# Fitting a nanobody to the loops of YusQ

The surface covered in this study is a stretch of loops on YusQ, a probable tautomerase from Bacillus subtilis, where aromatic rings lie among charged and polar side chains. The binder is a nanobody, with three variable loops called CDR1, CDR2 and CDR3.

Target sequence: PFVQIHLRSGRSEVWLQKLSRTIHQSMIEEINVPEDDYFQVIRQYEKSEFFYDPFYLQVERTDELIYIHFTLKQSRTTEQKKALYRSIASRIHSELGVRKEDVFIMLAGNQDEDWSFGNGRAQMIE

Starting nanobody: QLQLVESGGGLVQAGGSMRLSCAASGTLDIIAMGWHRQAPGKQRELVARIHRGGTNYDDSVKGRFTISRDNTKNTVYLQMNSLKVEDTAVYYCAAYVRNPDSYGGSYDKYWGQGTQVTVSS

All structures here are computed, and every verdict on binding is predicted from the modelled interface rather than measured.

Each step makes one or more swaps in the incumbent, the best design so far, and is compared with it. Numbering is sequential along each chain, not by an antibody scheme. Residues belong to the nanobody unless marked as the target's.

## Step 1: Gly54Lys + Asp101Asn + Lys109Arg

What follows from adding a positive charge in CDR2 while removing an acid and exchanging one base for another in CDR3?

Prediction: Binding is about the same, and the starting design remains the incumbent. Neither version settles into a reliable position on the target, so there are no contacts to interpret.

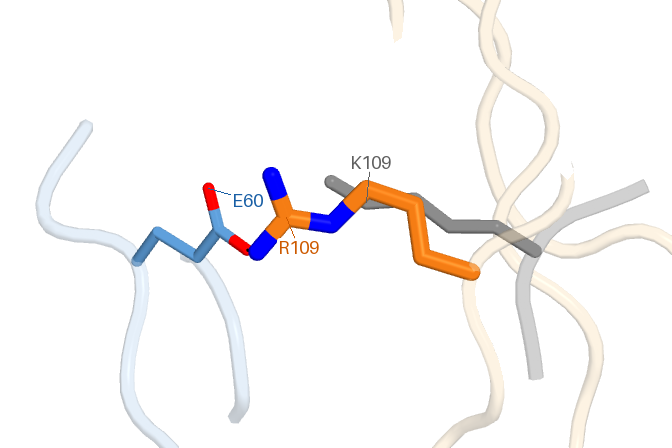
Lys109Arg is shown with target Glu60, with the old side chain in gray, the new one in orange and the target in blue. Throughout, dashed lines are the polar contacts of just the one model drawn; a bond that most other predictions lack is treated as absent in the text.

## Step 2: His51Asn

Does it matter if a CDR2 histidine becomes a smaller amide?

Prediction: Binding is stronger, and Asn51 is carried forward. The nanobody now takes up a defined position, with Asn51 just grazing target Phe55 and Gln58. Such faint contacts do not explain the gain.

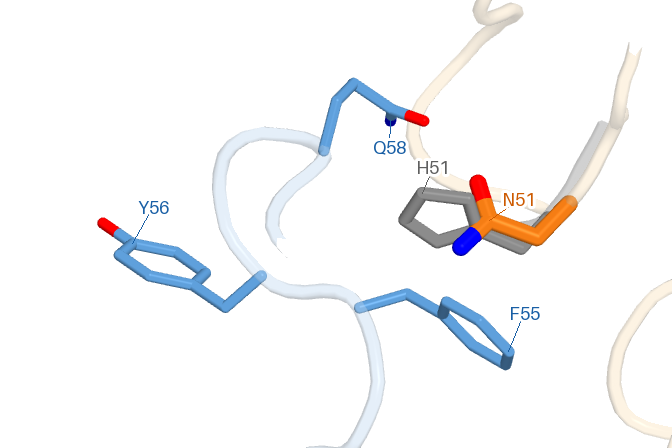
His51Asn is shown with target Phe55, Tyr56 and Gln58.

## Step 3: Tyr103Val

How does the design respond when a CDR3 ring gives way to a short, branched side chain?

Prediction: Binding hardly changes, so Tyr103 stays. The tyrosine rests against target Lys47 and Ser48, whereas valine meets target Ser48 and Phe51, and the backbone of Asp101 gains a hydrogen bond to target Lys47. The two arrangements appear to be of similar worth.

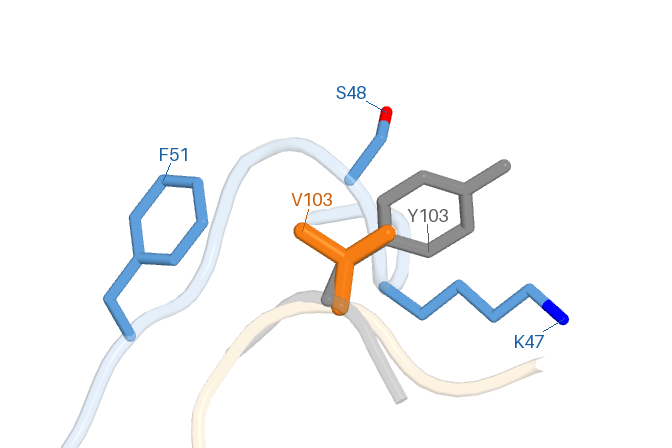
Tyr103Val is shown with target Lys47, Ser48 and Phe51.

## Step 4: Tyr103His

What about a smaller, more polar ring at the same position?

Prediction: Binding is level with the incumbent, which is kept. Histidine lies against target Lys47 and Ser48 as tyrosine does, although Lys109 loses its salt bridge to target Glu60. With tyrosine, valine and histidine faring alike, position 103 seems tolerant.

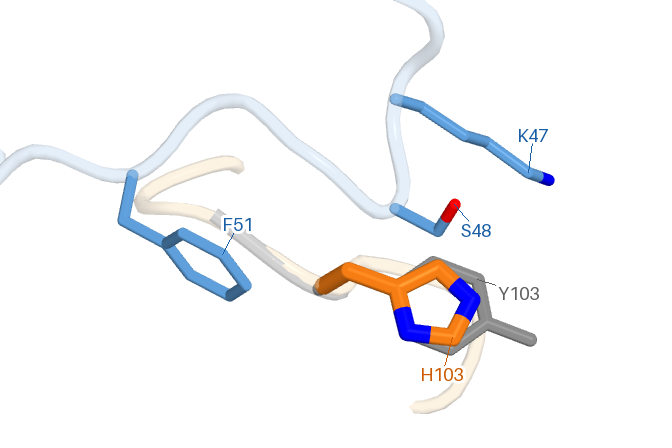
Tyr103His appears beside target Lys47, Ser48 and Phe51.

## Step 5: Arg49Asn

What happens when a long, positive CDR2 side chain becomes short and neutral?

Prediction: Binding is far weaker, and Arg49 is retained. Arginine lies against target Phe55 and forms a salt bridge with target Glu60. With asparagine, the nanobody can no longer be placed reliably, probably because the amide has neither the reach nor the charge to serve these partners.

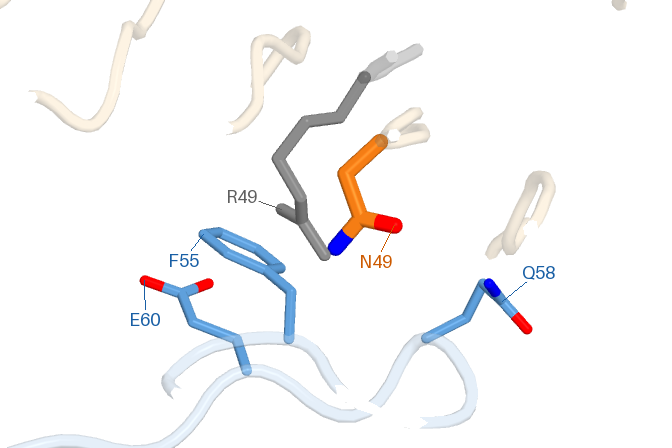
Arg49Asn is shown with target Phe55, Gln58 and Glu60.

## Step 6: Ile31Trp

How does a larger hydrophobic residue fare in CDR1?

Prediction: The swap weakens binding and is dropped. Ile31 presses against target Phe55, while the tryptophan variant has no dependable binding position. Aromatic rings can stack well, but the indole may be too bulky for this spot.

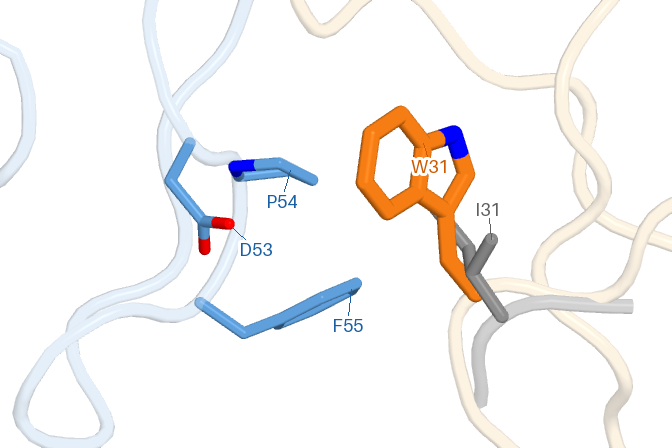
Ile31Trp is shown with target Asp53, Pro54 and Phe55.

## Step 7: Asn56Ala + Ser102Asp + Gly104Thr

What comes of trimming a CDR2 side chain while giving CDR3 an acid and a threonine?

Prediction: Binding is far stronger, and all three swaps enter the incumbent. Ala56 sits against target Gln58, as Asn56 does before the swap. Ser102 has no lasting partner, but Asp102 forms a salt bridge with target Lys47.

Gly104 only skims target Lys47, Phe50, Phe51 and Tyr52. Thr104 hydrogen-bonds to that lysine, nestles against it and target Phe51, and makes a backbone-to-backbone hydrogen bond with target Tyr52. Nearby, Ser106 gains a hydrogen bond to target Lys47, and Tyr103 leaves target Ser48.

Surrounding the lysine's positive tip with oxygen atoms plausibly drives the gain, though this step cannot assign credit to any single swap.

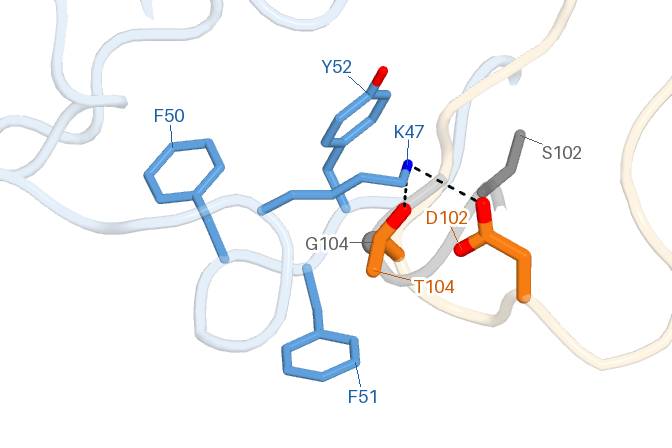
Gly104Thr and Ser102Asp are shown with target Lys47, Phe50, Phe51 and Tyr52.

## Step 8: Asn99Glu

Does another negative charge in CDR3 make a difference?

Prediction: Binding is slightly stronger, so Glu99 is adopted. Neither residue keeps a steady hold on the target, leaving the result unexplained by contacts. Longer-range attraction to target Lys47 is one possibility.

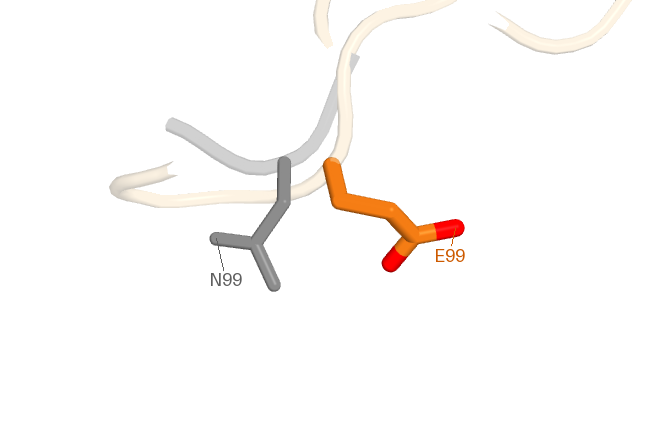
Asn99Glu is shown with no target residue near enough to draw.

## Step 9: Thr104Ile

What if this CDR3 residue keeps its branched shape but becomes purely hydrophobic?

Prediction: Binding becomes much weaker, and Thr104 stays. Isoleucine still touches target Phe51 but loses the contacts with target Lys47 and the backbone bond to target Tyr52. Asp102 and Ser106 also release the lysine, and Ala56 leaves target Gln58.

Glu99 picks up a salt bridge to target Lys47, and Tyr103 settles against target Lys47 and Ser48, without making up the loss. Threonine's hydroxyl appears to help organize the surrounding polar network.

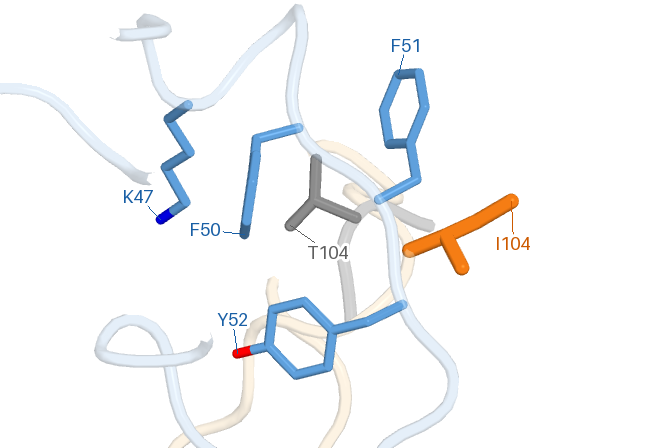
Thr104Ile is shown with target Lys47, Phe50, Phe51 and Tyr52.

## Step 10: Ser106Tyr

How does moving a CDR3 hydroxyl out to the end of a ring affect the design?

Prediction: Much weaker binding results, and the incumbent stands. Ser106 hydrogen-bonds to target Lys47 and Asp63, whereas tyrosine merely brushes these and target Tyr52. Thr104 loses its snug fit against the lysine and its backbone bond, and Ala56 parts from target Gln58, although Tyr107 gains contact with target Phe55. The hydroxyl probably has to sit close to the backbone to meet its partners.

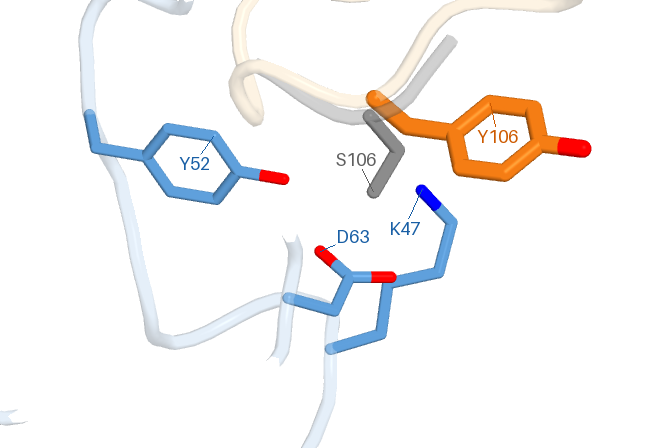
Ser106Tyr is shown with target Lys47, Tyr52 and Asp63.

## Step 11: Arg49Lys + Thr104Tyr + Ser106Phe

What is the effect of a different base in CDR2 together with two new rings in CDR3?

Prediction: Binding is far weaker, and none of the swaps is kept. In the incumbent, Arg49 engages target Phe55 and Glu60, while Thr104 and Ser106 between them hold target Lys47, Phe51, Tyr52 and Asp63. The variant has no trustworthy placement. Replacing the small polar residues is a likely cause, given steps 9 and 10, but the effect of Lys49 cannot be separated out.

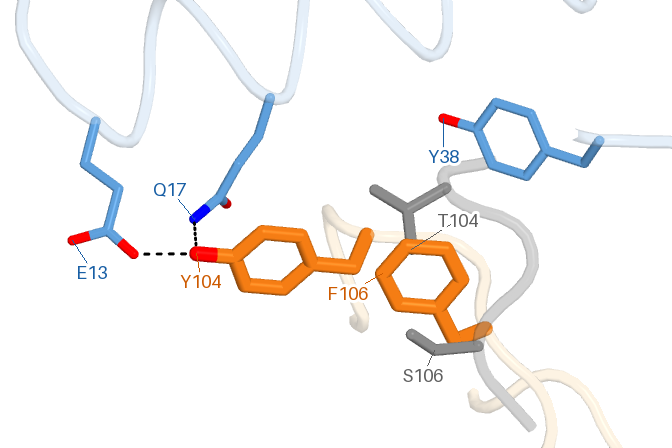
Thr104Tyr and Ser106Phe are shown with target Glu13, Gln17 and Tyr38, with the old binder laid onto the new pose.

## Step 12: Ala32Ile

What does enlarging a CDR1 methyl group into a branched hydrocarbon do?

Prediction: It weakens binding greatly, so Ala32 remains. Alanine fits against target Phe55, and with isoleucine the nanobody's position becomes uncertain. As at position 31, extra bulk may crowd the target's ring.

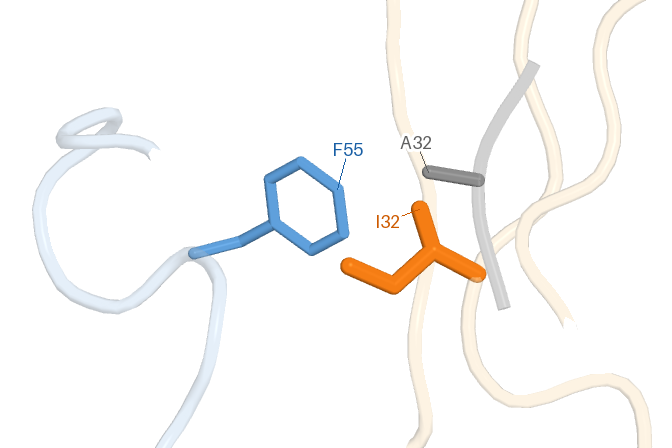
Ala32Ile is shown with target Phe55.

## Step 13: Asp102Ser

What happens if position 102 in CDR3 alone returns to its starting serine?

Prediction: Binding is weaker, and Asp102 is kept. Its salt bridge to target Lys47 dwindles to a glancing contact with serine. Thr104 and Ser106 lose their hydrogen bonds to that lysine, and Ala56 loses touch with target Gln58. Glu99 forms a replacement salt bridge to the lysine, but this falls short. The reversal isolates a contribution from Asp102 and suggests that the placement of the charge matters.

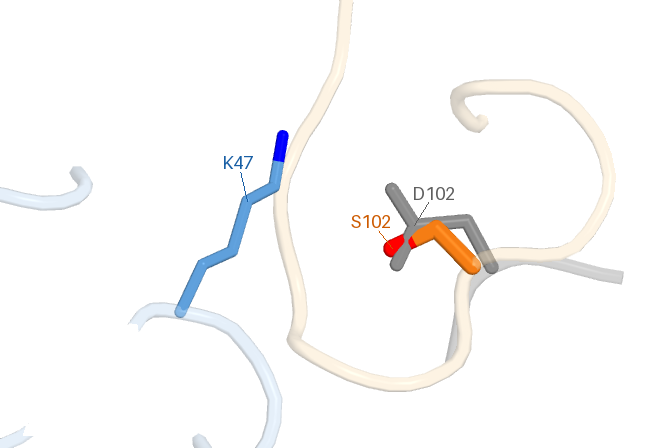
Asp102Ser is shown with target Lys47.

## Step 14: Tyr107His

How does histidine compare with tyrosine at this CDR3 position?

Prediction: Binding is essentially unchanged, and Tyr107 stays. Tyrosine lies against target Pro54 and Glu60 and hydrogen-bonds to that glutamate and the backbone of target Arg61. Histidine makes only light contact with these and target Tyr52, and Arg49 loses its salt bridge to target Glu60. The contacts do not explain why these losses cost so little.

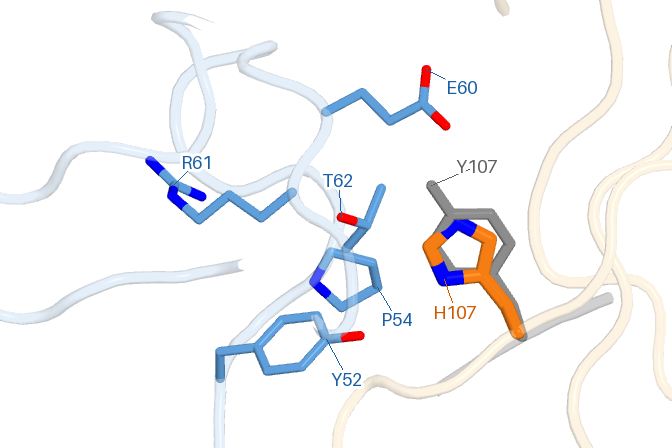
Tyr107His is shown with target Tyr52, Pro54, Glu60, Arg61 and Thr62.

## Step 15: Asn51Gly

What follows from removing this CDR2 side chain altogether?

Prediction: Binding is much weaker, and the swap is discarded. In the current incumbent, Asn51 hydrogen-bonds to target Gln58, while glycine has no stable contact. New interactions appear, of Arg52 with target Asp53 (a salt bridge) and Phe55, and of Tyr96 with target Glu60 (a hydrogen bond). The missing bond to the glutamine, or a floppier loop, may outweigh them.

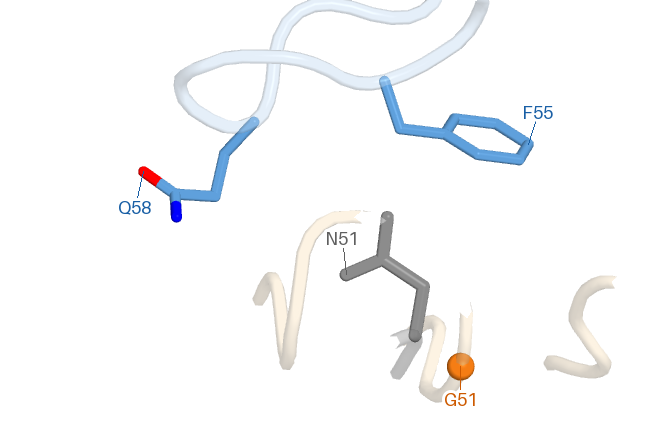
Asn51Gly is shown with target Phe55 and Gln58.

## Step 16: Asn51His

How does the original histidine fare at position 51 in the present design?

Prediction: Binding is about equal, and Asn51 is left in place. Histidine preserves the hydrogen bond to target Gln58 and also leans on target Phe55. Either polar side chain seems to serve, so asparagine's advantage in step 2 apparently depends on the rest of the sequence.

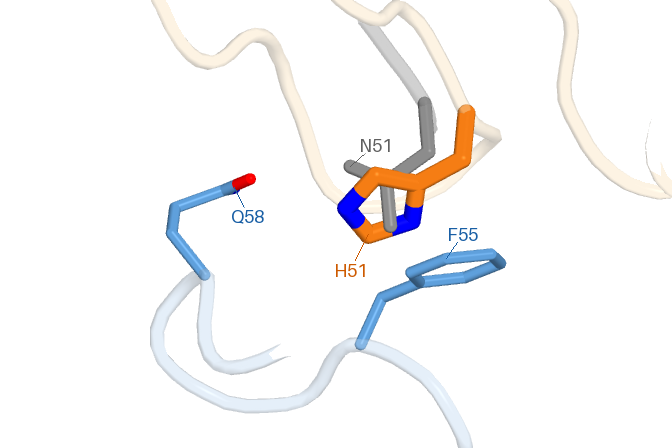
Asn51His appears beside target Phe55 and Gln58.

## The resulting design

The best design overall is the incumbent from step 8, carrying His51Asn + Asn56Ala + Asn99Glu + Ser102Asp + Gly104Thr. Its predicted binding is far stronger than that of the start, and its interface is modelled with moderate confidence.

Final nanobody: QLQLVESGGGLVQAGGSMRLSCAASGTLDIIAMGWHRQAPGKQRELVARINRGGTAYDDSVKGRFTISRDNTKNTVYLQMNSLKVEDTAVYYCAAYVREPDDYTGSYDKYWGQGTQVTVSS

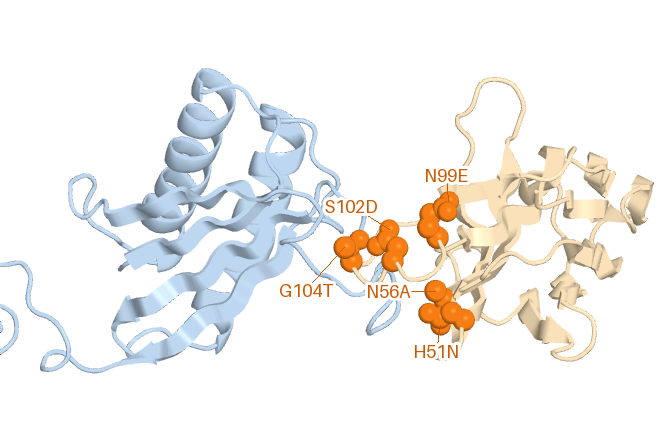
The whole final complex is shown with the target in pale blue, the binder in pale orange and the side chains that differ from the start as orange spheres.

## What YusQ wants from a binder

Around target Lys47, the predictions favor short, oxygen-bearing side chains: an aspartate at 102, a threonine at 104 and a serine at 106. This part of CDR3 also reaches target Phe51 and Asp63, and holds target Tyr52 through the backbones of Thr104 and Gly105.

Around target Phe55, they favor the close fit of Ile31, Ala32, Arg49 and Tyr96, with modest hydrophobic side chains at 31 and 32. A long, positive residue suits position 49, whose arginine joins Lys109 in pairing with target Glu60. Position 51 does best with a hydrogen-bonding partner for target Gln58, either asparagine or histidine. Positions 103 and 107 tolerate the swaps tried, and an acid at 99 helps slightly.

The predictions argue against adding bulk at 31 or 32, putting large or hydrophobic residues at 104 or 106, removing the charge at 49 or 102, and leaving position 51 without a side chain.